# Single swaps in a nanobody against a HIT domain-containing protein

Target, a HIT domain-containing protein from Chloroflexota: MFEHLNSILPVNRLYETSLLLAFYHPKPVYPIHILIVPKKAIRDLARLADQPDLYRSELMEDVLRCVREMVFRMNLEKLGYRLIVNGGSYQEVGELHFHLVSGEHSPK

Starting nanobody, numbered sequentially along the chain: QVQLVESGGGLVQAGGSLRLSCAASGFTVSTVLMGWYRQAPGKQRELVAAISSDGSTDYGDSVKGRFTISRGNAKNTVYLQMNSLSVEDTAVYYCARLFGFDPLNLRGVVAIYWGQGTQVTVSS

All structures and effects on binding described here are computed predictions, not laboratory measurements.

## 1. F99H

The CDR3 swap F99H is predicted to bind worse than the starting design, which remains the current lead. F99 sits against target L35, V37, V93, E95 and H97, whereas the histidine design cannot be placed reliably on the target. A smaller, more polar ring probably suits this largely hydrophobic pocket poorly.

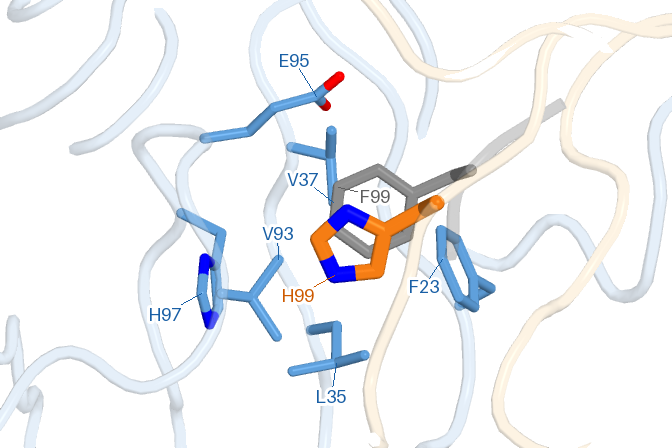
F99H, with the old side chain in gray, the new one in orange, and target F23, L35, V37, V93, E95 and H97 in blue. In every panel, a dashed line is a polar contact in that particular model; the description keeps to bonds found in a majority of the models.

## 2. Y59I

Y59I, in CDR2, leaves predicted binding about the same and is not kept. The tyrosine only grazes target F2, and isoleucine makes no consistent contact, so there appears to be little to lose here.

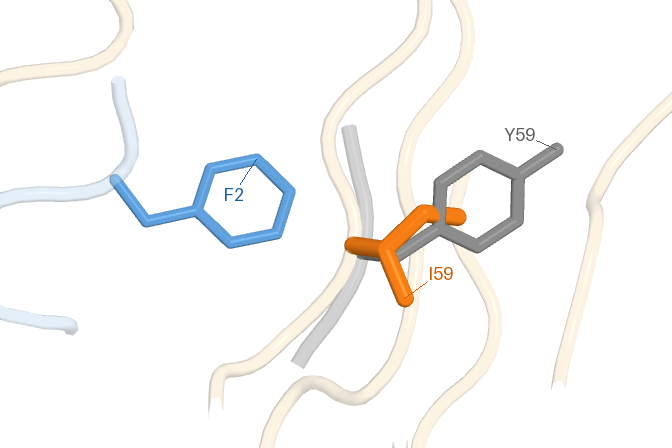
Y59I beside target F2.

## 3. V109A

With V109A in CDR3, the design ranks about level with the current lead, which stands. Valine rests on target L5, while alanine merely brushes target I8. The nanobody shifts and its D58 leaves target F2, suggesting that these contacts near the target's N-terminus contribute little.

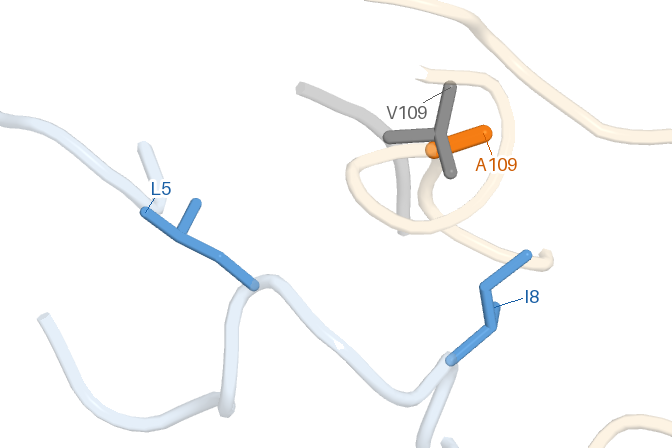
V109A with target L5 and I8.

## 4. F99I

F99I is predicted to impair binding and is dropped. The fit of F99 among target L35, V37, V93 and their neighbors gives way to an uncertain pose. Since isoleucine is also hydrophobic, the pocket may need the size and flat shape of phenylalanine as well.

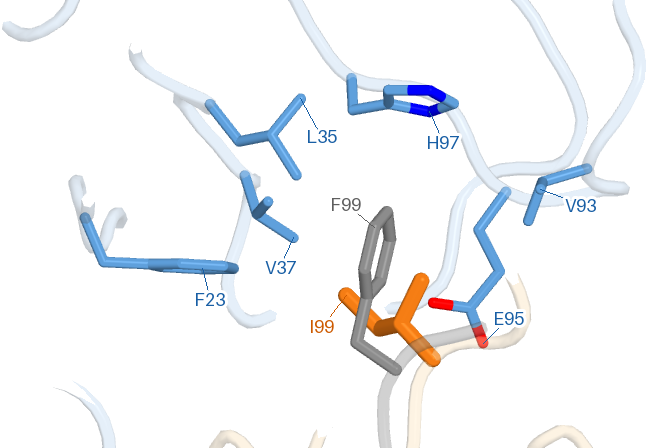
F99I among target F23, L35, V37, V93, E95 and H97.

## 5. T31W

The CDR1 swap T31W is predicted to bind better, and this design becomes the current lead. Threonine scarcely reaches target A41 and E95, but tryptophan lies against target R43. A broad indole ring can cover an arginine side chain and attract its positive charge, which may explain the gain.

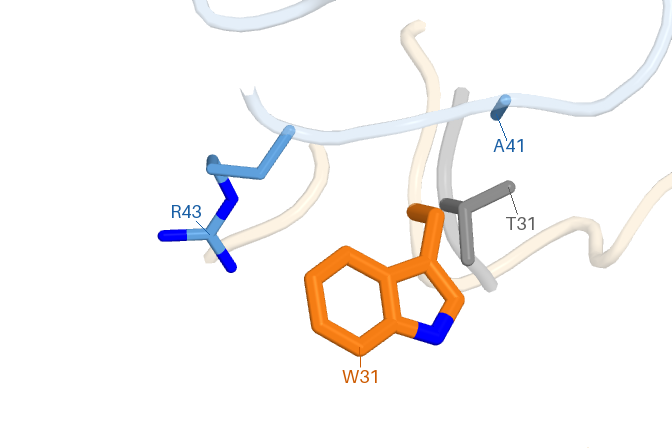
T31W with target A41 and R43.

## 6. R97M

R97M, at the base of CDR3, brings a large predicted loss and is discarded. R97 forms a salt bridge with target E95 and a hydrogen bond to the backbone of target K39. Methionine is long but has neither a charge nor a hydrogen bond donor, a likely reason why no dependable pose emerges.

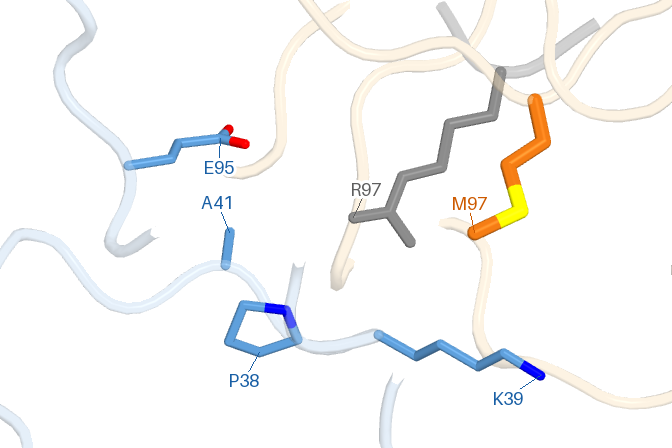
R97M with target P38, K39, A41 and E95.

## 7. R97W

The R97W design ranks far lower than the current lead and is set aside. Arginine's links to target E95 and the K39 backbone again give way to an uncertain placement. Aromatic bulk appears to be no substitute for a flexible, positively charged side chain.

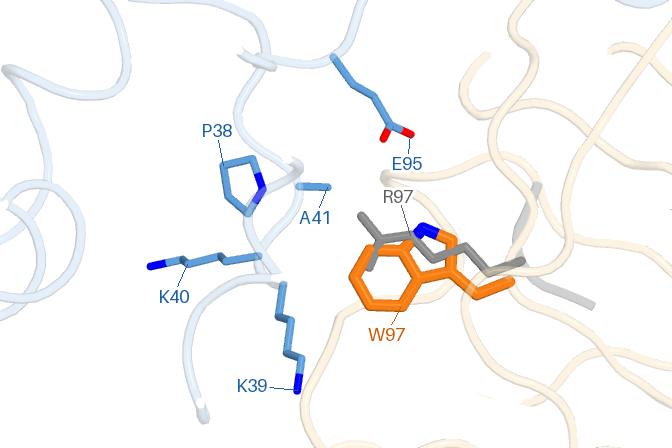
R97W with target P38, K39, K40, A41 and E95.

## 8. G26K

By the model, G26K in CDR1 makes the nanobody less likely to bind, so glycine stays. G26 skims target K39 and K40, while lysine holds no lasting contact. The pose moves, and despite new contacts elsewhere, binder V32 leaves target E95 and binder I112 leaves target F23. Repulsion from the target lysines or loss of glycine's backbone freedom could be responsible.

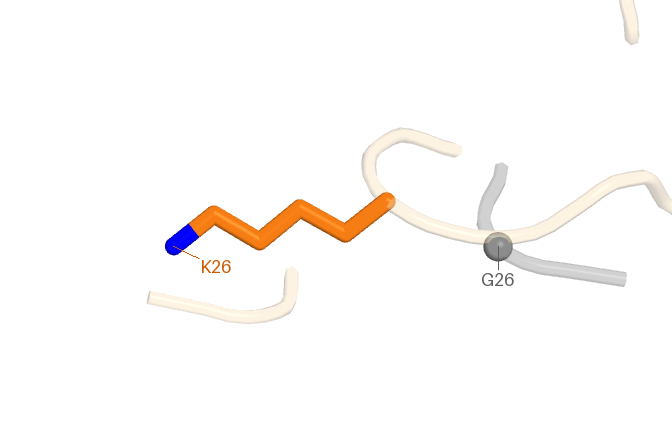
G26K, with no target residue close enough to be drawn.

## 9. A111V

A111V in CDR3 makes little difference to predicted binding and is not carried forward. Alanine lightly touches target I8 and V11, and valine is similarly marginal against I8, R13 and L21. In the shifted pose, binder I112 gains target V37 and K39 while binder V110 loses target P26, among other exchanges that may cancel out.

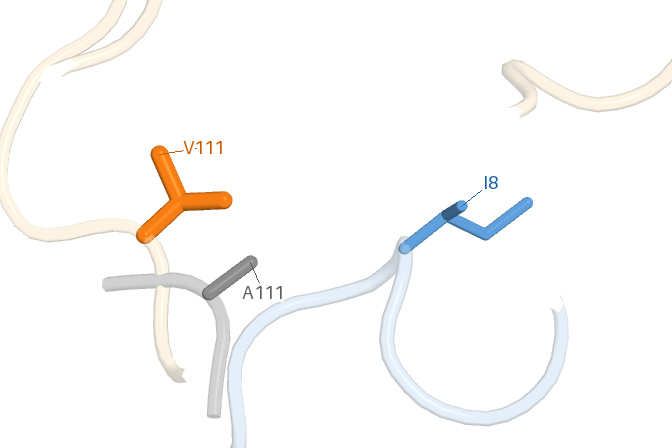
A111V beside target I8.

## 10. R97N

R97N ranks lower, leaving the current lead in place. Asparagine keeps neither the salt bridge to target E95 nor the hydrogen bond to the K39 backbone, probably because it is short and neutral. The nanobody resettles, with its W31 moving from target R43 to K40 and A41, but the new contacts do not appear to compensate.

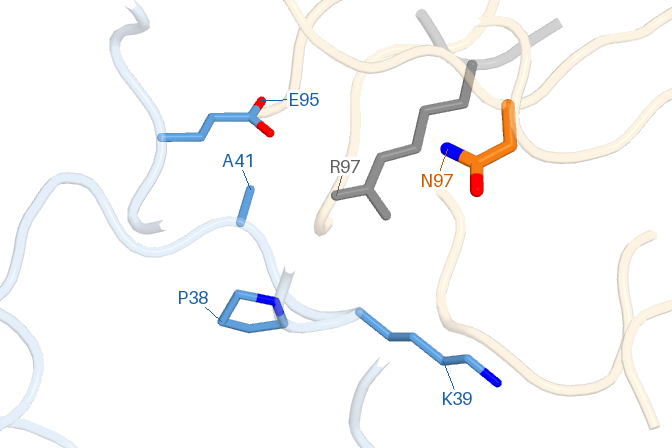
R97N with target P38, K39, A41 and E95.

## 11. I112F

A predicted loss follows the CDR3 swap I112F, which is not kept. Phenylalanine retains isoleucine's contacts with target L21 and F23 and adds V37, but the backbone hydrogen bond to target R13 disappears. Binder V2 also leaves target K39 as the pose changes. The larger ring may push the loop out of position.

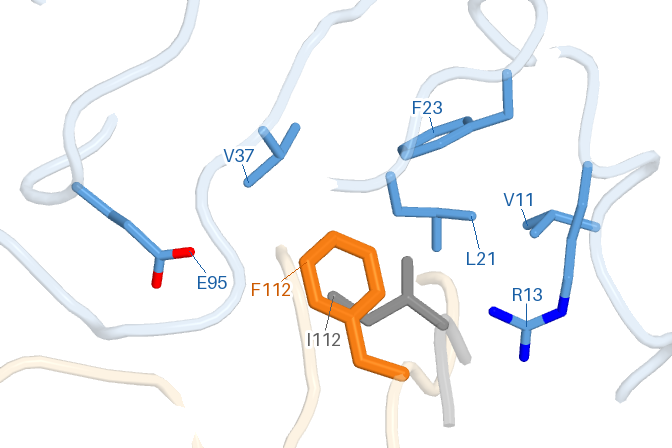
I112F among target V11, R13, L21, F23, V37 and E95.

## 12. Y113F

Y113F in CDR3 is predicted to improve binding and joins T31W in the current lead. Tyrosine lies against target R13 and K39, and phenylalanine keeps only K39, so the contacts do not explain the gain. The starting design's hydrogen bond from Y113 to target E16 is already absent before this swap, and removing an unpaired hydroxyl may help.

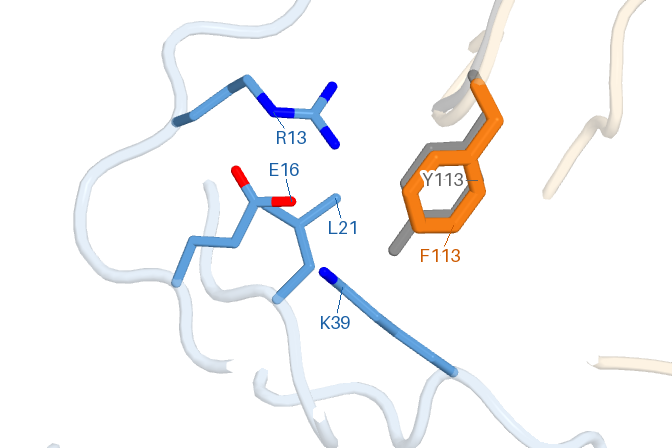
Y113F with target R13, E16, L21 and K39.

## 13. G108L

With G108L in CDR3, the design is predicted to bind far worse and is dropped. Leucine presses on target P26 and K27, which glycine only grazes. However, the nanobody shifts, separating its F99 from target F23 and its F101 from target V93. The loop may depend on glycine's small size or flexibility to seat those rings.

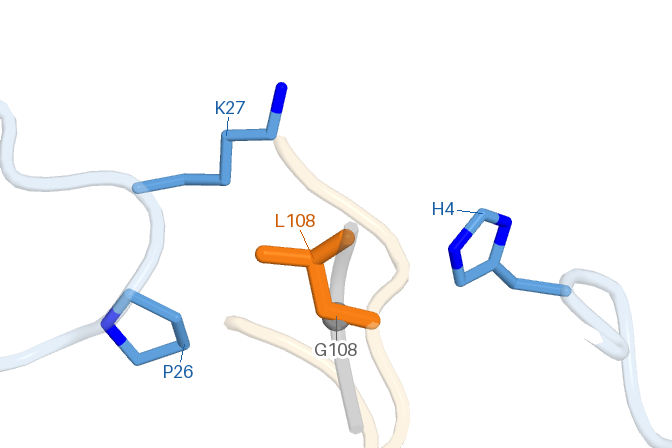
G108L with target H4, P26 and K27.

## 14. L106I

The CDR3 swap L106I ranks lower, and leucine is retained. A faint contact with target L5 vanishes, while binder P103 and V109 pick up target M1 and I8, respectively. These small changes offer no clear explanation for the result.

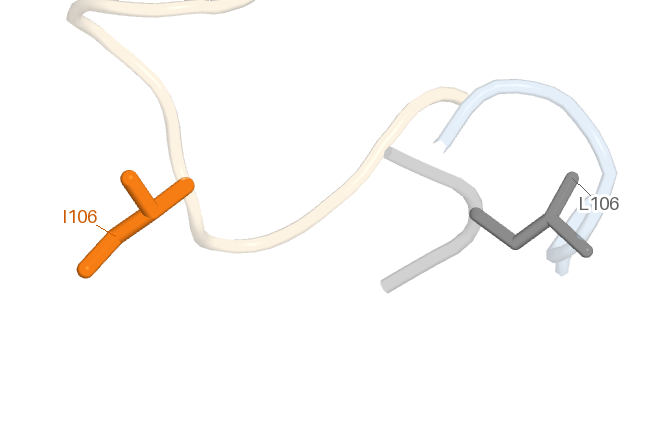
L106I, with the old binder laid onto the new pose and no target residue close enough to be drawn.

## 15. D102P

D102P in CDR3 makes the design more likely to bind, by the model, and enters the current lead. Aspartate has no stable contact, and proline only brushes target E92 and V93. As the pose adjusts, binder R97 hydrogen bonds to the target P38 backbone, the binder A111 backbone bonds to target R13, and binder I112 reaches target V37, although binder V32 loses target E95. Proline may stiffen the loop favorably, and removing a negative charge near E92 could also help.

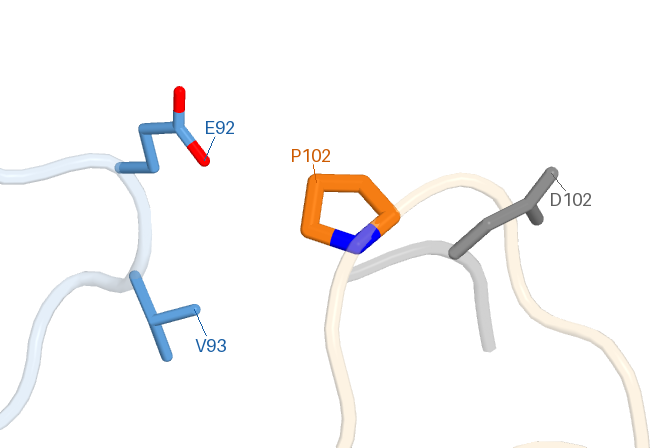
D102P with target E92 and V93.

## 16. F99L

F99L produces a large predicted loss and is rejected. Leucine still meets target V37, V93 and E95 but gives up phenylalanine's contacts with F23, L35 and H97. The altered pose also costs binder A111 its bond to target R13, and binder I112 its hold on target V37 and K39. As with isoleucine, an aliphatic side chain seems unable to fill the pocket.

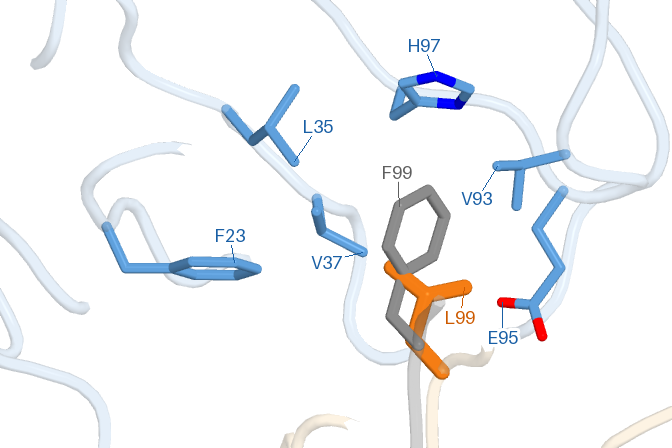
F99L among target F23, L35, V37, V93, E95 and H97.

## 17. I112L

Predicted binding is essentially unchanged by I112L, so the current lead keeps isoleucine. Leucine loses target F23, and some contacts lapse elsewhere, but it still rests on target L21, V37 and K39. Unlike phenylalanine, it preserves the backbone hydrogen bond to target R13, which may be why it is tolerated.

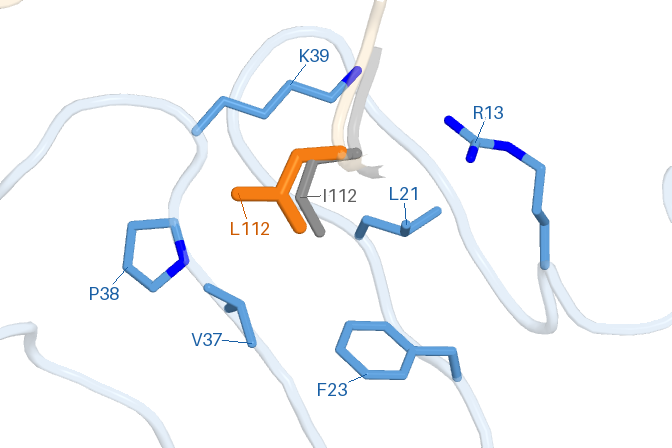
I112L with target R13, L21, F23, V37, P38 and K39.

## 18. F113Y

Restoring tyrosine through F113Y is predicted to impair binding, and phenylalanine stays. Both rings lie against target K39, so the contacts do not distinguish them. The result agrees with design 12 and could reflect the cost of withdrawing an unpaired hydroxyl from water.

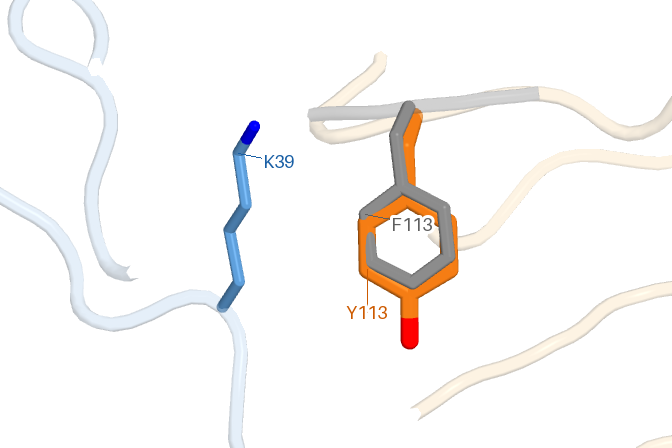
F113Y beside target K39.

## 19. R97N

R97N, now made alongside F113 and P102, ranks far lower than the current lead and is not kept. Arginine bonds to target E95 and the P38 backbone, whereas asparagine only skims target K39. Binder I112 also loses target L21. The predicted loss exceeds that in design 10, suggesting that this pose relies more heavily on arginine.

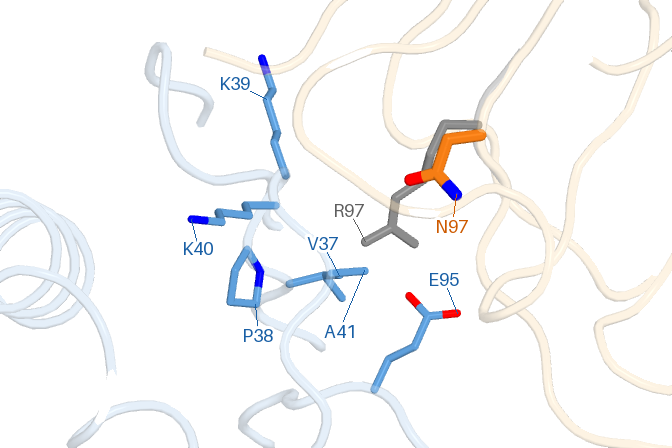
R97N with target V37, P38, K39, K40, A41 and E95.

## The best design and what the predictions favor

Design 15, which combines T31W, D102P and Y113F, ranks highest. It is predicted to bind far better than the start, and its interface is modelled with confidence.

Final sequence: QVQLVESGGGLVQAGGSLRLSCAASGFTVSWVLMGWYRQAPGKQRELVAAISSDGSTDYGDSVKGRFTISRGNAKNTVYLQMNSLSVEDTAVYYCARLFGFPPLNLRGVVAIFWGQGTQVTVSS

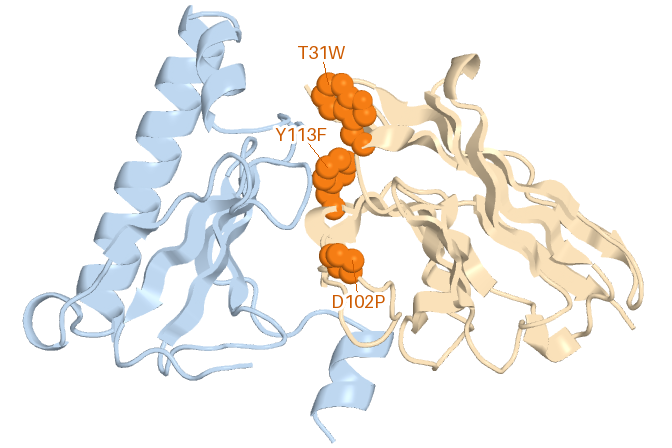
The whole final complex, with the target in pale blue, the binder in pale orange and the side chains that differ from the start as orange spheres.

The predictions favor an interface carried mainly by CDR3. Binder position 97 calls for arginine, which pairs with target E95 and reaches the nearby backbone. Position 99 calls for phenylalanine, spanning the pocket lined by target F23, L35, V37, V93, E95 and H97. At 112, isoleucine or leucine covers target L21 and V37 while keeping the backbone bond to target R13.

Around this core, the model prefers tryptophan at binder position 31 against target A41 and R43, proline over aspartate at 102, and phenylalanine over tyrosine at 113 beside target K39. It disfavors neutral replacements for R97, smaller side chains at 99, phenylalanine at 112, and the swaps G26K, L106I and G108L. Added local contact is best avoided when it displaces the CDR3 residues that carry the predicted interface.